# A nanobody against the strand surface of a DUF6314 protein

The nanobody covers a surface of β-strands and neighbouring loops on a DUF6314 domain-containing protein from Aliiroseovarius. Aromatic and aliphatic side chains lie there among several charged ones. Every structure and outcome described here comes from prediction, and none from experiment.

Target sequence: MRLADFLGEWQIEREVAEETGAVHRLSGAAVFSAEPGGLLYREEGQLVTENGASFAASRVYHWCGLGDGRVKVLFADGRDFHMIDLTVAQPEDLHWCDPDQYRVSFDFSLWPTWQSVWNVSGPRKGYRMVTRYRR

Starting nanobody: EVQLQASGGGLVQAGGSLRLSCAASRSYLTAVILGWYRQAPGKQRELVASITRGGRKNYPDSVKGRFAISRDNAENTVYLQMNSLKPEDTAVYYCNTINHMEEQFWGQGTQVTVSS

The predicted pose of the binder on its target:
């Protein structure tokens, strides 16, 4: 995979399964657009909770190419978030946010369908977040 | 259960007070920052108050000294105490949460109307 392969609009479907048994779903879109050094990732969607309540949801990241097939993912304000190795089909990384652990994996093996999986664990939280992308 | 429902709006006379509340869930929606925003007709949505998990508060000059945000972690609720209300404060007020992955979630709004 190369960073430019992500450019454009993706349809997204997400499921969040909390360790308590609660399940939430989001549908929406993610758009990668060109910017100096990489791509701007913008996501917007509607989160529907287990009780049927619905909330607008969004997130923004910078995907910065490192020149060797790796991508550094930054928060909107430029702080480091995680890495993606685009030279492998199923890259993984760990984001430590004391006391919580945020572990991510990607699967590009069925491109142009791909997914991310976050497993989040800590003293007061635990959930698995699966996002599937297609266009 | 996961909730971001703003409540406590209504009609109040100028100089009066209202207290808004918004329940936020733990776990997935556990907030690093909780915020209140407002949007008047024909205007952009603007920040009114924010509070971090550590209790640091921020207000724009337009409401500083009149509005107070507070957070009850035991009840997973954020409050906005609005005092000395002016007709210019008339707007739909929204609560917002930002989690550790910087996902933003927006609650449904509550109308605040301040009559002269």
């Amino acid at each position: 995979m190369r960073l430019a392969d992500f450019l454009g609009e993706w349809q997204i479907e997400r499921e969040v399964a909390e360790e308590t048994g609660a399940v939430h779903r989001l549908s929406g879109a993610a758009v990668f657009s060109a910017e100096p050094g990489g791509l701007l990732y913008r996501e917007e969607g509607q989160l529907v909770t287990e009780n049927g309540a619905s909330f607008a949801a969004s997130r923004v990241y910078h995907w910065c190419g490192l020149g060797d097939g790796r991508v550094k993912v930054l928060f909107a304000d430029g702080r480091d978030f995680h890495m993606i190795d685009l030279t492998v089909a199923q890259p993984e990384d760990l984001h430590w946010c004391d006391p919580d652990q945020y572990r991510v994996s990607f699967d590009f093996s069925l491109w142009p369908t791909w997914q991310s999986v976050w497993n989040v664990s800590g003293p007061r939280k635990g959930y698995r977040m699966v996002t599937r992308y297609r266009r | 259960e996961v909730q971001l429902q703003a409540s406590g709006g209504g009609l109040v006379q100028a100089g009066g007070s209202l207290r808004l509340s918004c329940a936020a869930s733990r776990s997935y929606l556990t907030a690093v920052i909780l915020g209140w925003y407002r949007q008047a007709p024909g205007k952009q949505r603007e920040l009114v108050a924010s509070i971090t998990r550590g209790g640091r508060k921020n207000y724009p000059d337009s409401v500083k000294g009149r509005f107070a945000i507070s957070r009850d972690n035991a009840e997973n609720t954020v409050y906005l105490q609005m005092n000395s209300l002016k007709p210019e404060d008339t707007a739909v007020y929204y609560c917002n949460t930002i989690n550790h992955m910087e996902e933003q979630f927006w609650g449904q709004g509550t109308q605040v109307t301040v009559s002269s």

Numbering is sequential along each chain and follows no antibody scheme. At the start, the binder's CDR3 runs alongside the target strand carrying A56 and S58, while CDR1 lies near target V16, E18 and Y127. All mutations are in the binder.

## CDR3 along the strands

The first candidate, M101V/E102Q/Q104N, ranks far below the start. Originally, binder M101 sits among target F81, Y102, W118, Y127 and M129, binder E102 forms a salt bridge with target R79, and binder Q104 pairs its backbone with target S58. The mutant has no reliable pose, and the loss cannot be assigned to one mutation.

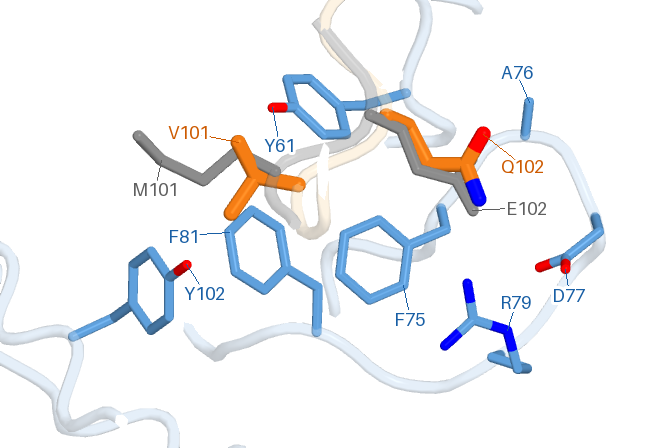
M101V and E102Q near target Y61, R79 and F81, with old side chains gray, new ones orange and target residues blue. Only one of the repeated predictions is pictured each time, with dashes for its possible hydrogen bonds; a bond that most other predictions lack is treated as absent in the text.

With E102L alone, predicted affinity decreases sharply, and the binder cannot be placed with confidence. The glutamate rests against target F75 and pairs with R79, despite the nearby negative charge of D77. Leucine removes both charge interactions, so the attraction probably outweighs the repulsion.

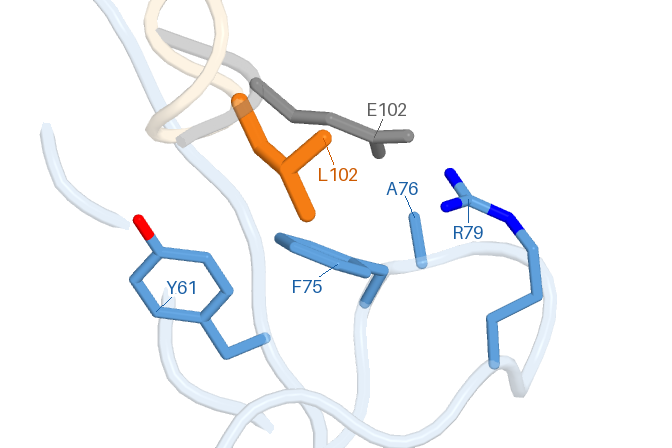
E102L laid onto the earlier pose, beside target F75 and R79.

F105Y ranks lower than the start. The phenylalanine lies against target L47 and A57, whereas the tyrosine hydrogen-bonds to target K125 in a different pose. The added hydroxyl may be poorly suited to the original nonpolar patch.

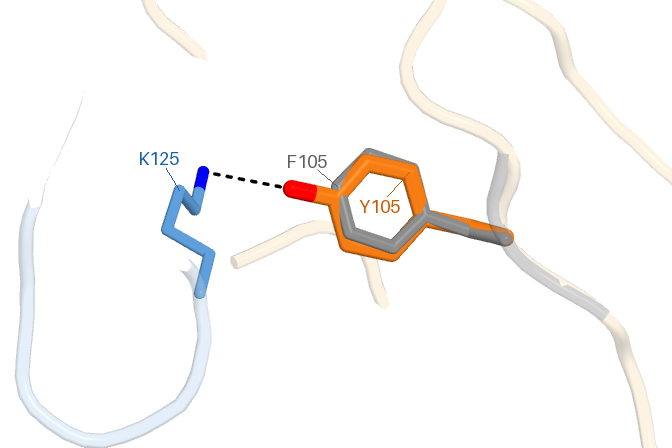
F105Y and target K125, with the old binder laid onto the new pose.

## CDR1 and the neighbouring CDR3 contacts

T30E/M101I/E102W brings a large decrease in predicted affinity. Binder T30 only grazes target K125, so it has little contact to lose, but the other mutations reshape the side chain in the aromatic pocket and remove the bridge to target R79. No dependable pose emerges to separate these effects.

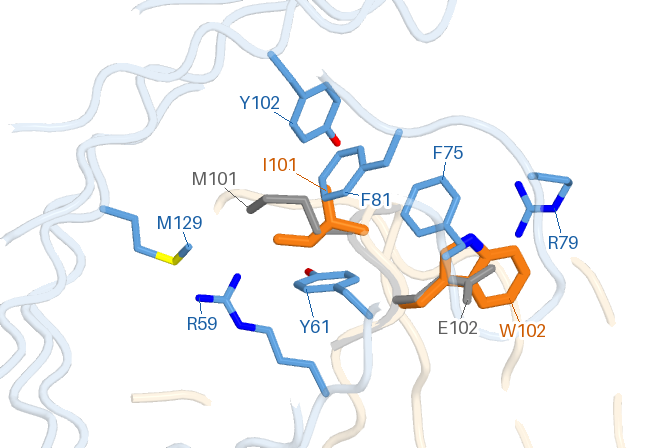
M101I and E102W laid onto the earlier pose, near target F75, R79 and F81.

T30Y ranks higher and becomes the running best. Where threonine hardly reaches the target, tyrosine packs against K125 and Y127, and its broad ring plausibly covers more of the lysine's hydrocarbon stem and the neighbouring aromatic. Binder Y28 meanwhile leaves target V16, L47 and Y127 for F55, which binder Q3 also now touches.

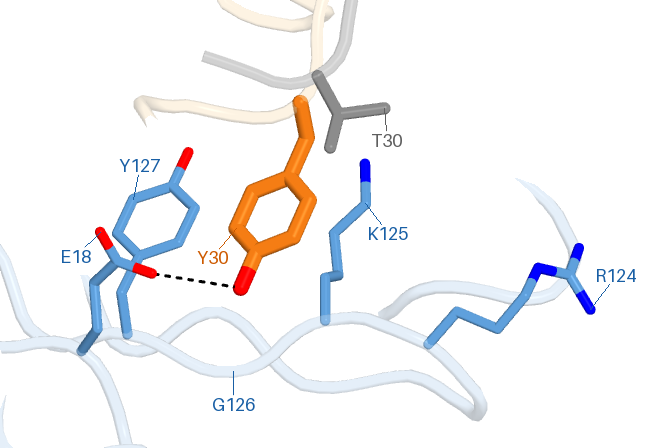
T30Y beside target E18, K125 and Y127.

Against this new running best, Y28V/E103D/F105T ranks far lower and has no trustworthy pose. It removes the rings that meet target F55, L47 and A57, and shortens the acid that pairs with target R14. Shrinking all three may cost too much contact.

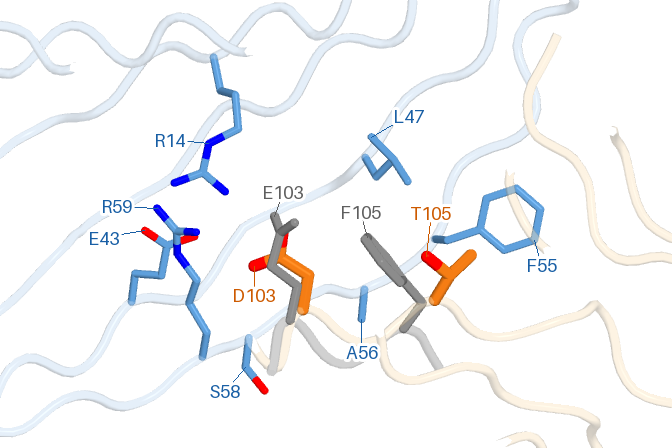
E103D and F105T near target R14, L47 and F55.

Predicted affinity increases with E103I/F105V, and both mutations are carried forward. Binder I103 gives up the salt bridge to target R14 but still touches M129, while binder V105 keeps target L47 and trades A57 for F55. Binder E1 and V2 gain contacts as Q3 and Y28 lose theirs with target F55. Branched nonpolar side chains appear to suit this stretch, although neither mutation can take the credit from this comparison alone.

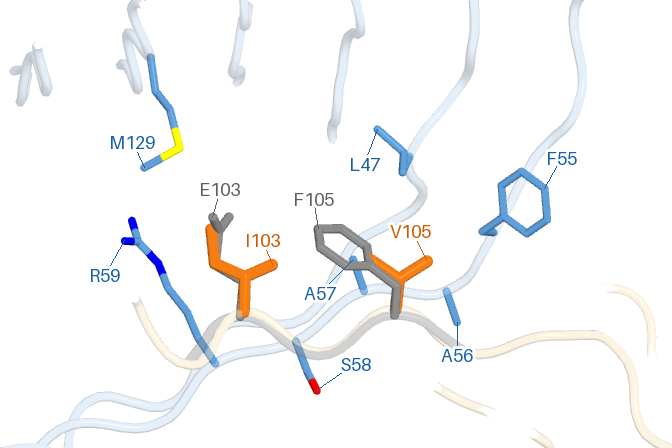
E103I and F105V with target L47, F55 and M129.

Y30N ranks below the running best. Asparagine merely brushes target K125, where tyrosine lies against both K125 and Y127. Like the original threonine, it is probably too small to cover this patch.

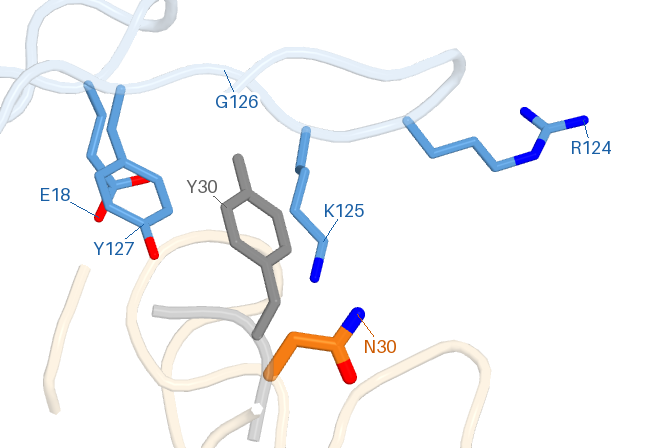
Y30N near target K125 and Y127.

For Y28W/L29P/M101D, predicted affinity decreases steeply, with no credible pose. In the running best, binder Y28 touches target H24 and L47, and binder L29 touches target V16, E18 and Y127. Proline may distort that loop, while aspartate at binder position 101 would bring a charge into a largely nonpolar pocket. Either could contribute, as could the bulkier tryptophan.

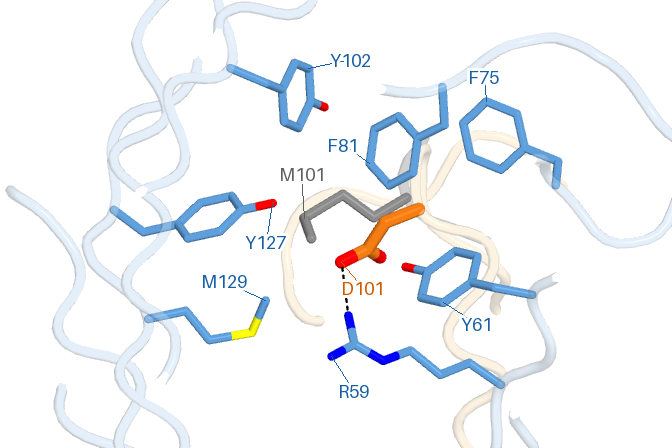
M101D among target Y61, F81, Y102 and M129.

Y30Q/E102R/I103N ranks much lower. Binder Q30 has no lasting contact, R102 only skims target R59, and N103 skims target S58 and R59. The pose shifts, and binder E1 and L29 lose contacts too. A likely explanation is the combined loss of packing and of the acid opposite target R79.

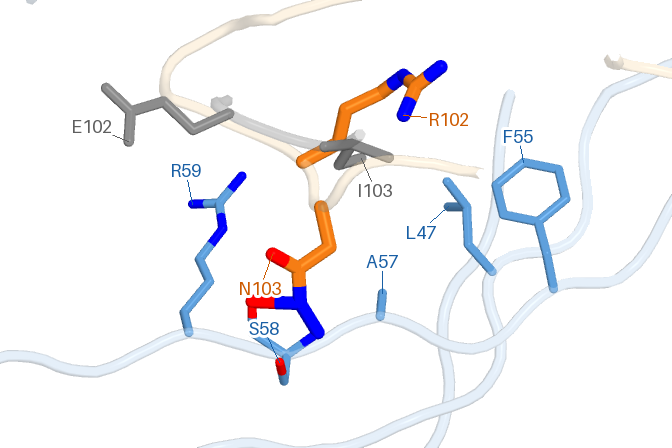
E102R and I103N near target S58 and R59, with the old binder laid onto the new pose.

## Around target L47 and F55

Y28N/V105Q decreases predicted affinity. Binder N28 loses the tyrosine's hold on target H24 and L47, and Q105 makes only glancing contact where valine sits against target L47 and F55. Binder Q3 and S25 reach F55 as E1 and V2 lose their contacts. Polar amides seem to be poor substitutes on this greasy patch.

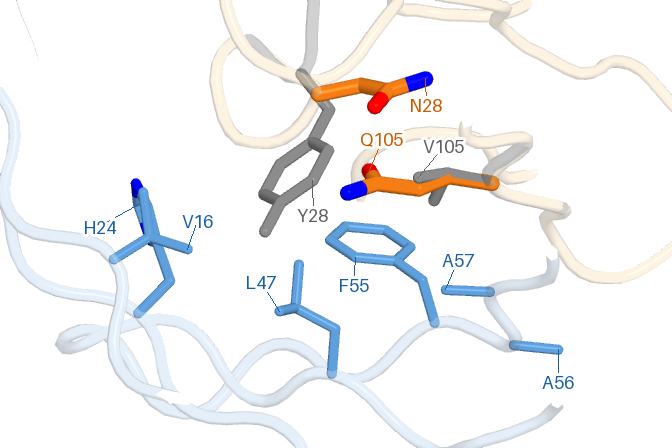
V105Q and Y28N with target H24, L47 and F55.

The candidate Y28F/E102L/V105W ranks far lower and cannot be positioned reliably. Tryptophan may crowd target L47 and F55, but E102L, which breaks the bridge to target R79, is already very damaging by itself in the starting design. The result therefore says little about either aromatic mutation.

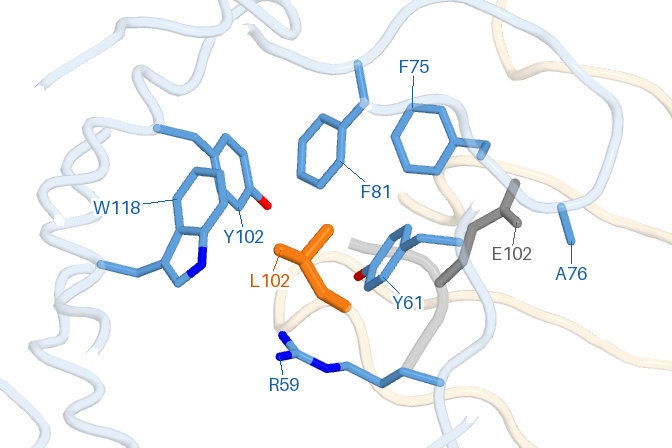
E102L near target Y61, F75 and A76.

## The aromatic pocket and the paired strand

With H100V/Q104E, the decrease in predicted affinity is large. Binder H100 hydrogen-bonds to target H95 and lies against C97 and Y102, whereas valine scarcely reaches target F75 and C97. Binder E104 loses the backbone hydrogen bond to target S58. Although that bond uses no side-chain atoms, side-chain changes can evidently disturb it.

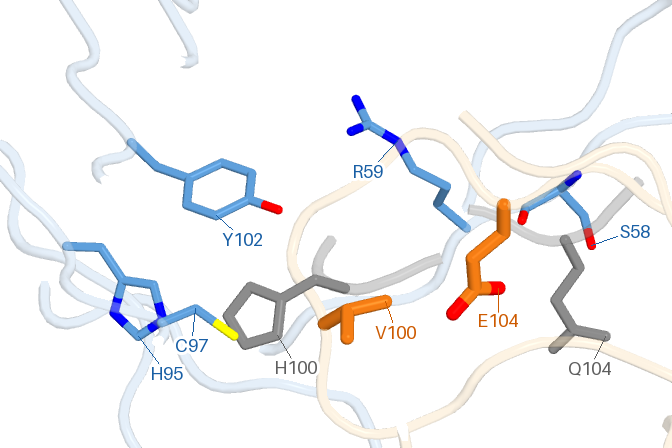
H100V and Q104E with target S58, H95, C97 and Y102.

M101L leaves predicted affinity essentially unchanged, so the running best keeps methionine. Leucine preserves the backbone hydrogen bond to target Y61 and the packing with F81, Y102, W118 and M129, and it also touches Y127. The pocket seems to accept either of these similarly sized nonpolar side chains.

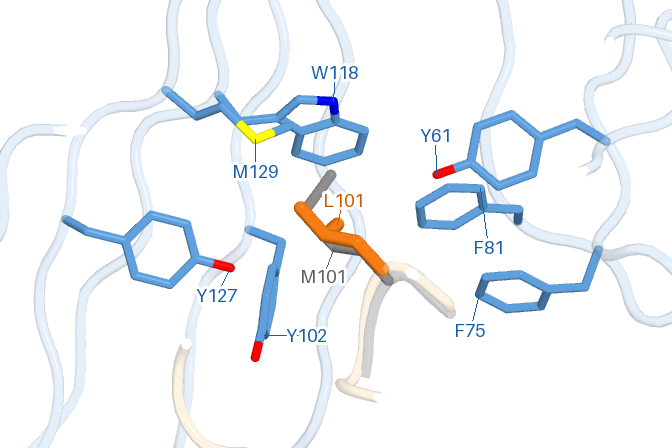
M101L among target F81, Y102, W118 and M129.

K57L/M101L/Q104H ranks higher, and all three mutations join the running best. Binder position 57, in CDR2, has no steady contact before or after. Binder L101 retains the pocket contacts, and H104 retains the backbone bond to target S58. Binder Q3 gains target F55 while E1 and V2 disengage. Since M101L alone is neutral, the gain presumably involves the other mutations, but the contacts do not explain it.

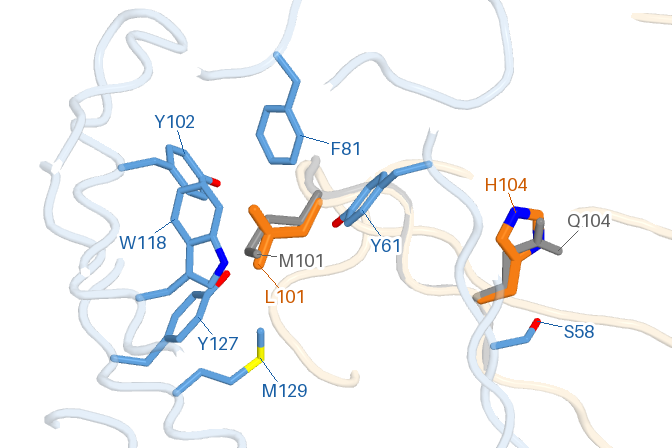
M101L and Q104H with target S58, Y61, F81 and W118.

I103E, a return to the starting residue, ranks far lower. Isoleucine lies against target R59 and M129. Glutamate keeps R59 and restores the salt bridge to target R14, but loses M129 and comes close to the negatively charged target E43. The pose shifts, and binder Q3 leaves target F55. In this background, the bridge apparently cannot repay the lost packing, the repulsion and the cost of stripping water from a charge.

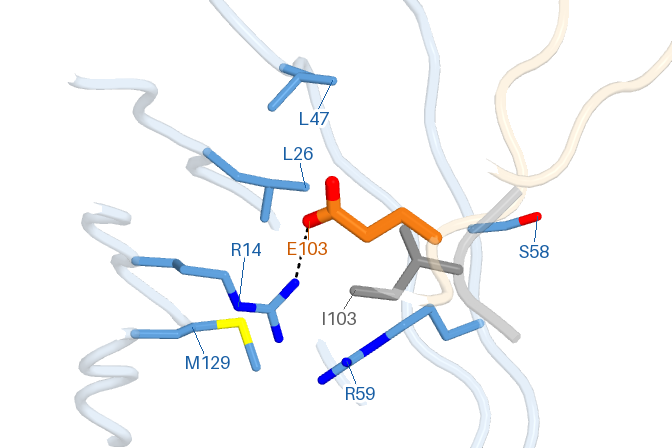
I103E near target R14, R59 and M129.

Predicted affinity decreases greatly for E102D/V105A, which has no well-defined pose. Aspartate keeps the charge but may be too short to pair well with target R79, and alanine offers less surface to target L47 and F55. Their separate costs are unknown.

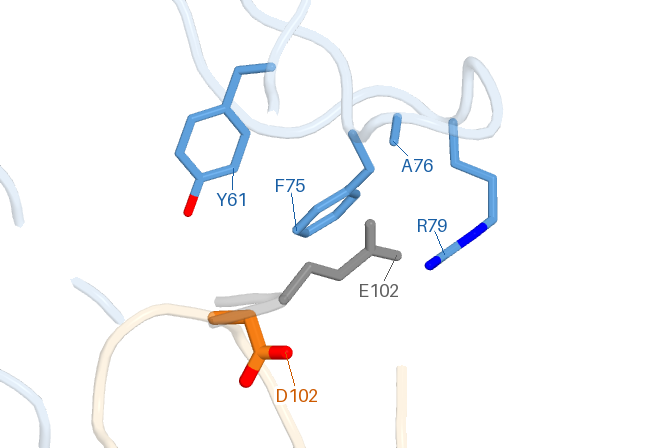
E102D beside target F75 and R79.

R26N/L29H/V105F ranks lower than the running best. Binder position 26 loses a faint touch on target N51, and position 29 loses its packing against target V16. Binder F105 meets target L47 and A57, as it does at the start, in place of valine's L47 and F55. A looser CDR1 may contribute, but the effects are not isolated.

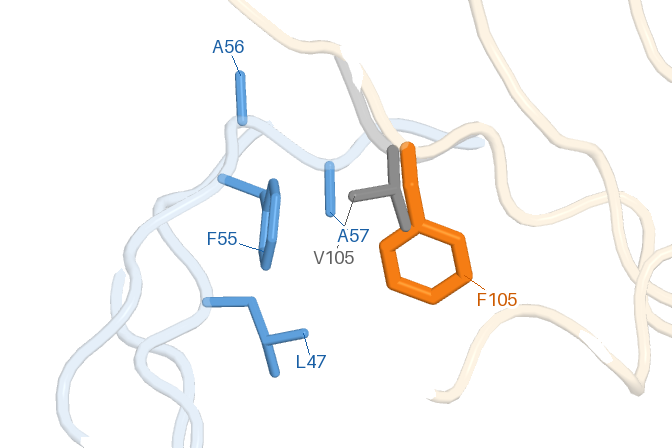
V105F with target L47, F55 and A57.

## The interface as a whole

The best design overall carries T30Y/K57L/M101L/E103I/Q104H/F105V. It ranks far higher than the start, and its interface is predicted with confidence.

Final nanobody: EVQLQASGGGLVQAGGSLRLSCAASRSYLYAVILGWYRQAPGKQRELVASITRGGRLNYPDSVKGRFAISRDNAENTVYLQMNSLKPEDTAVYYCNTINHLEIHVWGQGTQVTVSS

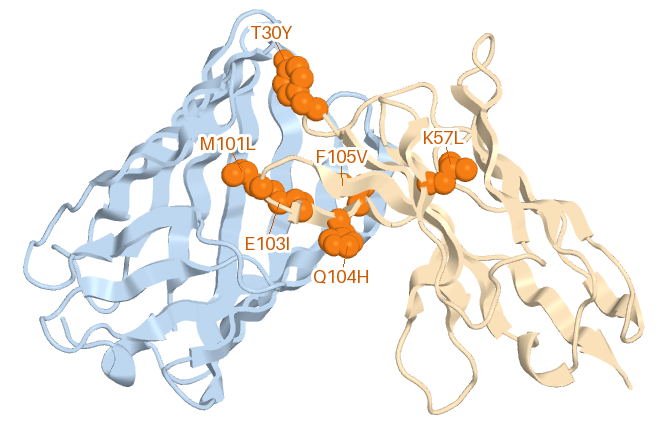
The whole final complex, with the target pale blue, the binder pale orange and side chains that differ from the start as orange spheres.

The predictions favor a binder whose backbone hydrogen-bonds to target Y61, S58 and A56 through positions 101, 104 and 106. Along that stretch, they favor histidine at 100, methionine or leucine in the aromatic pocket at 101, and glutamate at 102 facing target R79. Isoleucine suits 103, histidine or glutamine preserves the pairing at 104, and valine at 105 works alongside I103. In CDR1, they favor tyrosine at 30 against target K125 and Y127, with binder Y28 and L29 retained.

The changes to avoid are small polar residues at binder position 30, polar groups at 105, and a return to glutamate at 103. Every candidate that replaces binder E102 also ranks far lower, although only leucine is tested alone. Each salt bridge thus needs judging in its surroundings: the predictions favor keeping the one to target R79 and exchanging the one to R14 for nonpolar packing.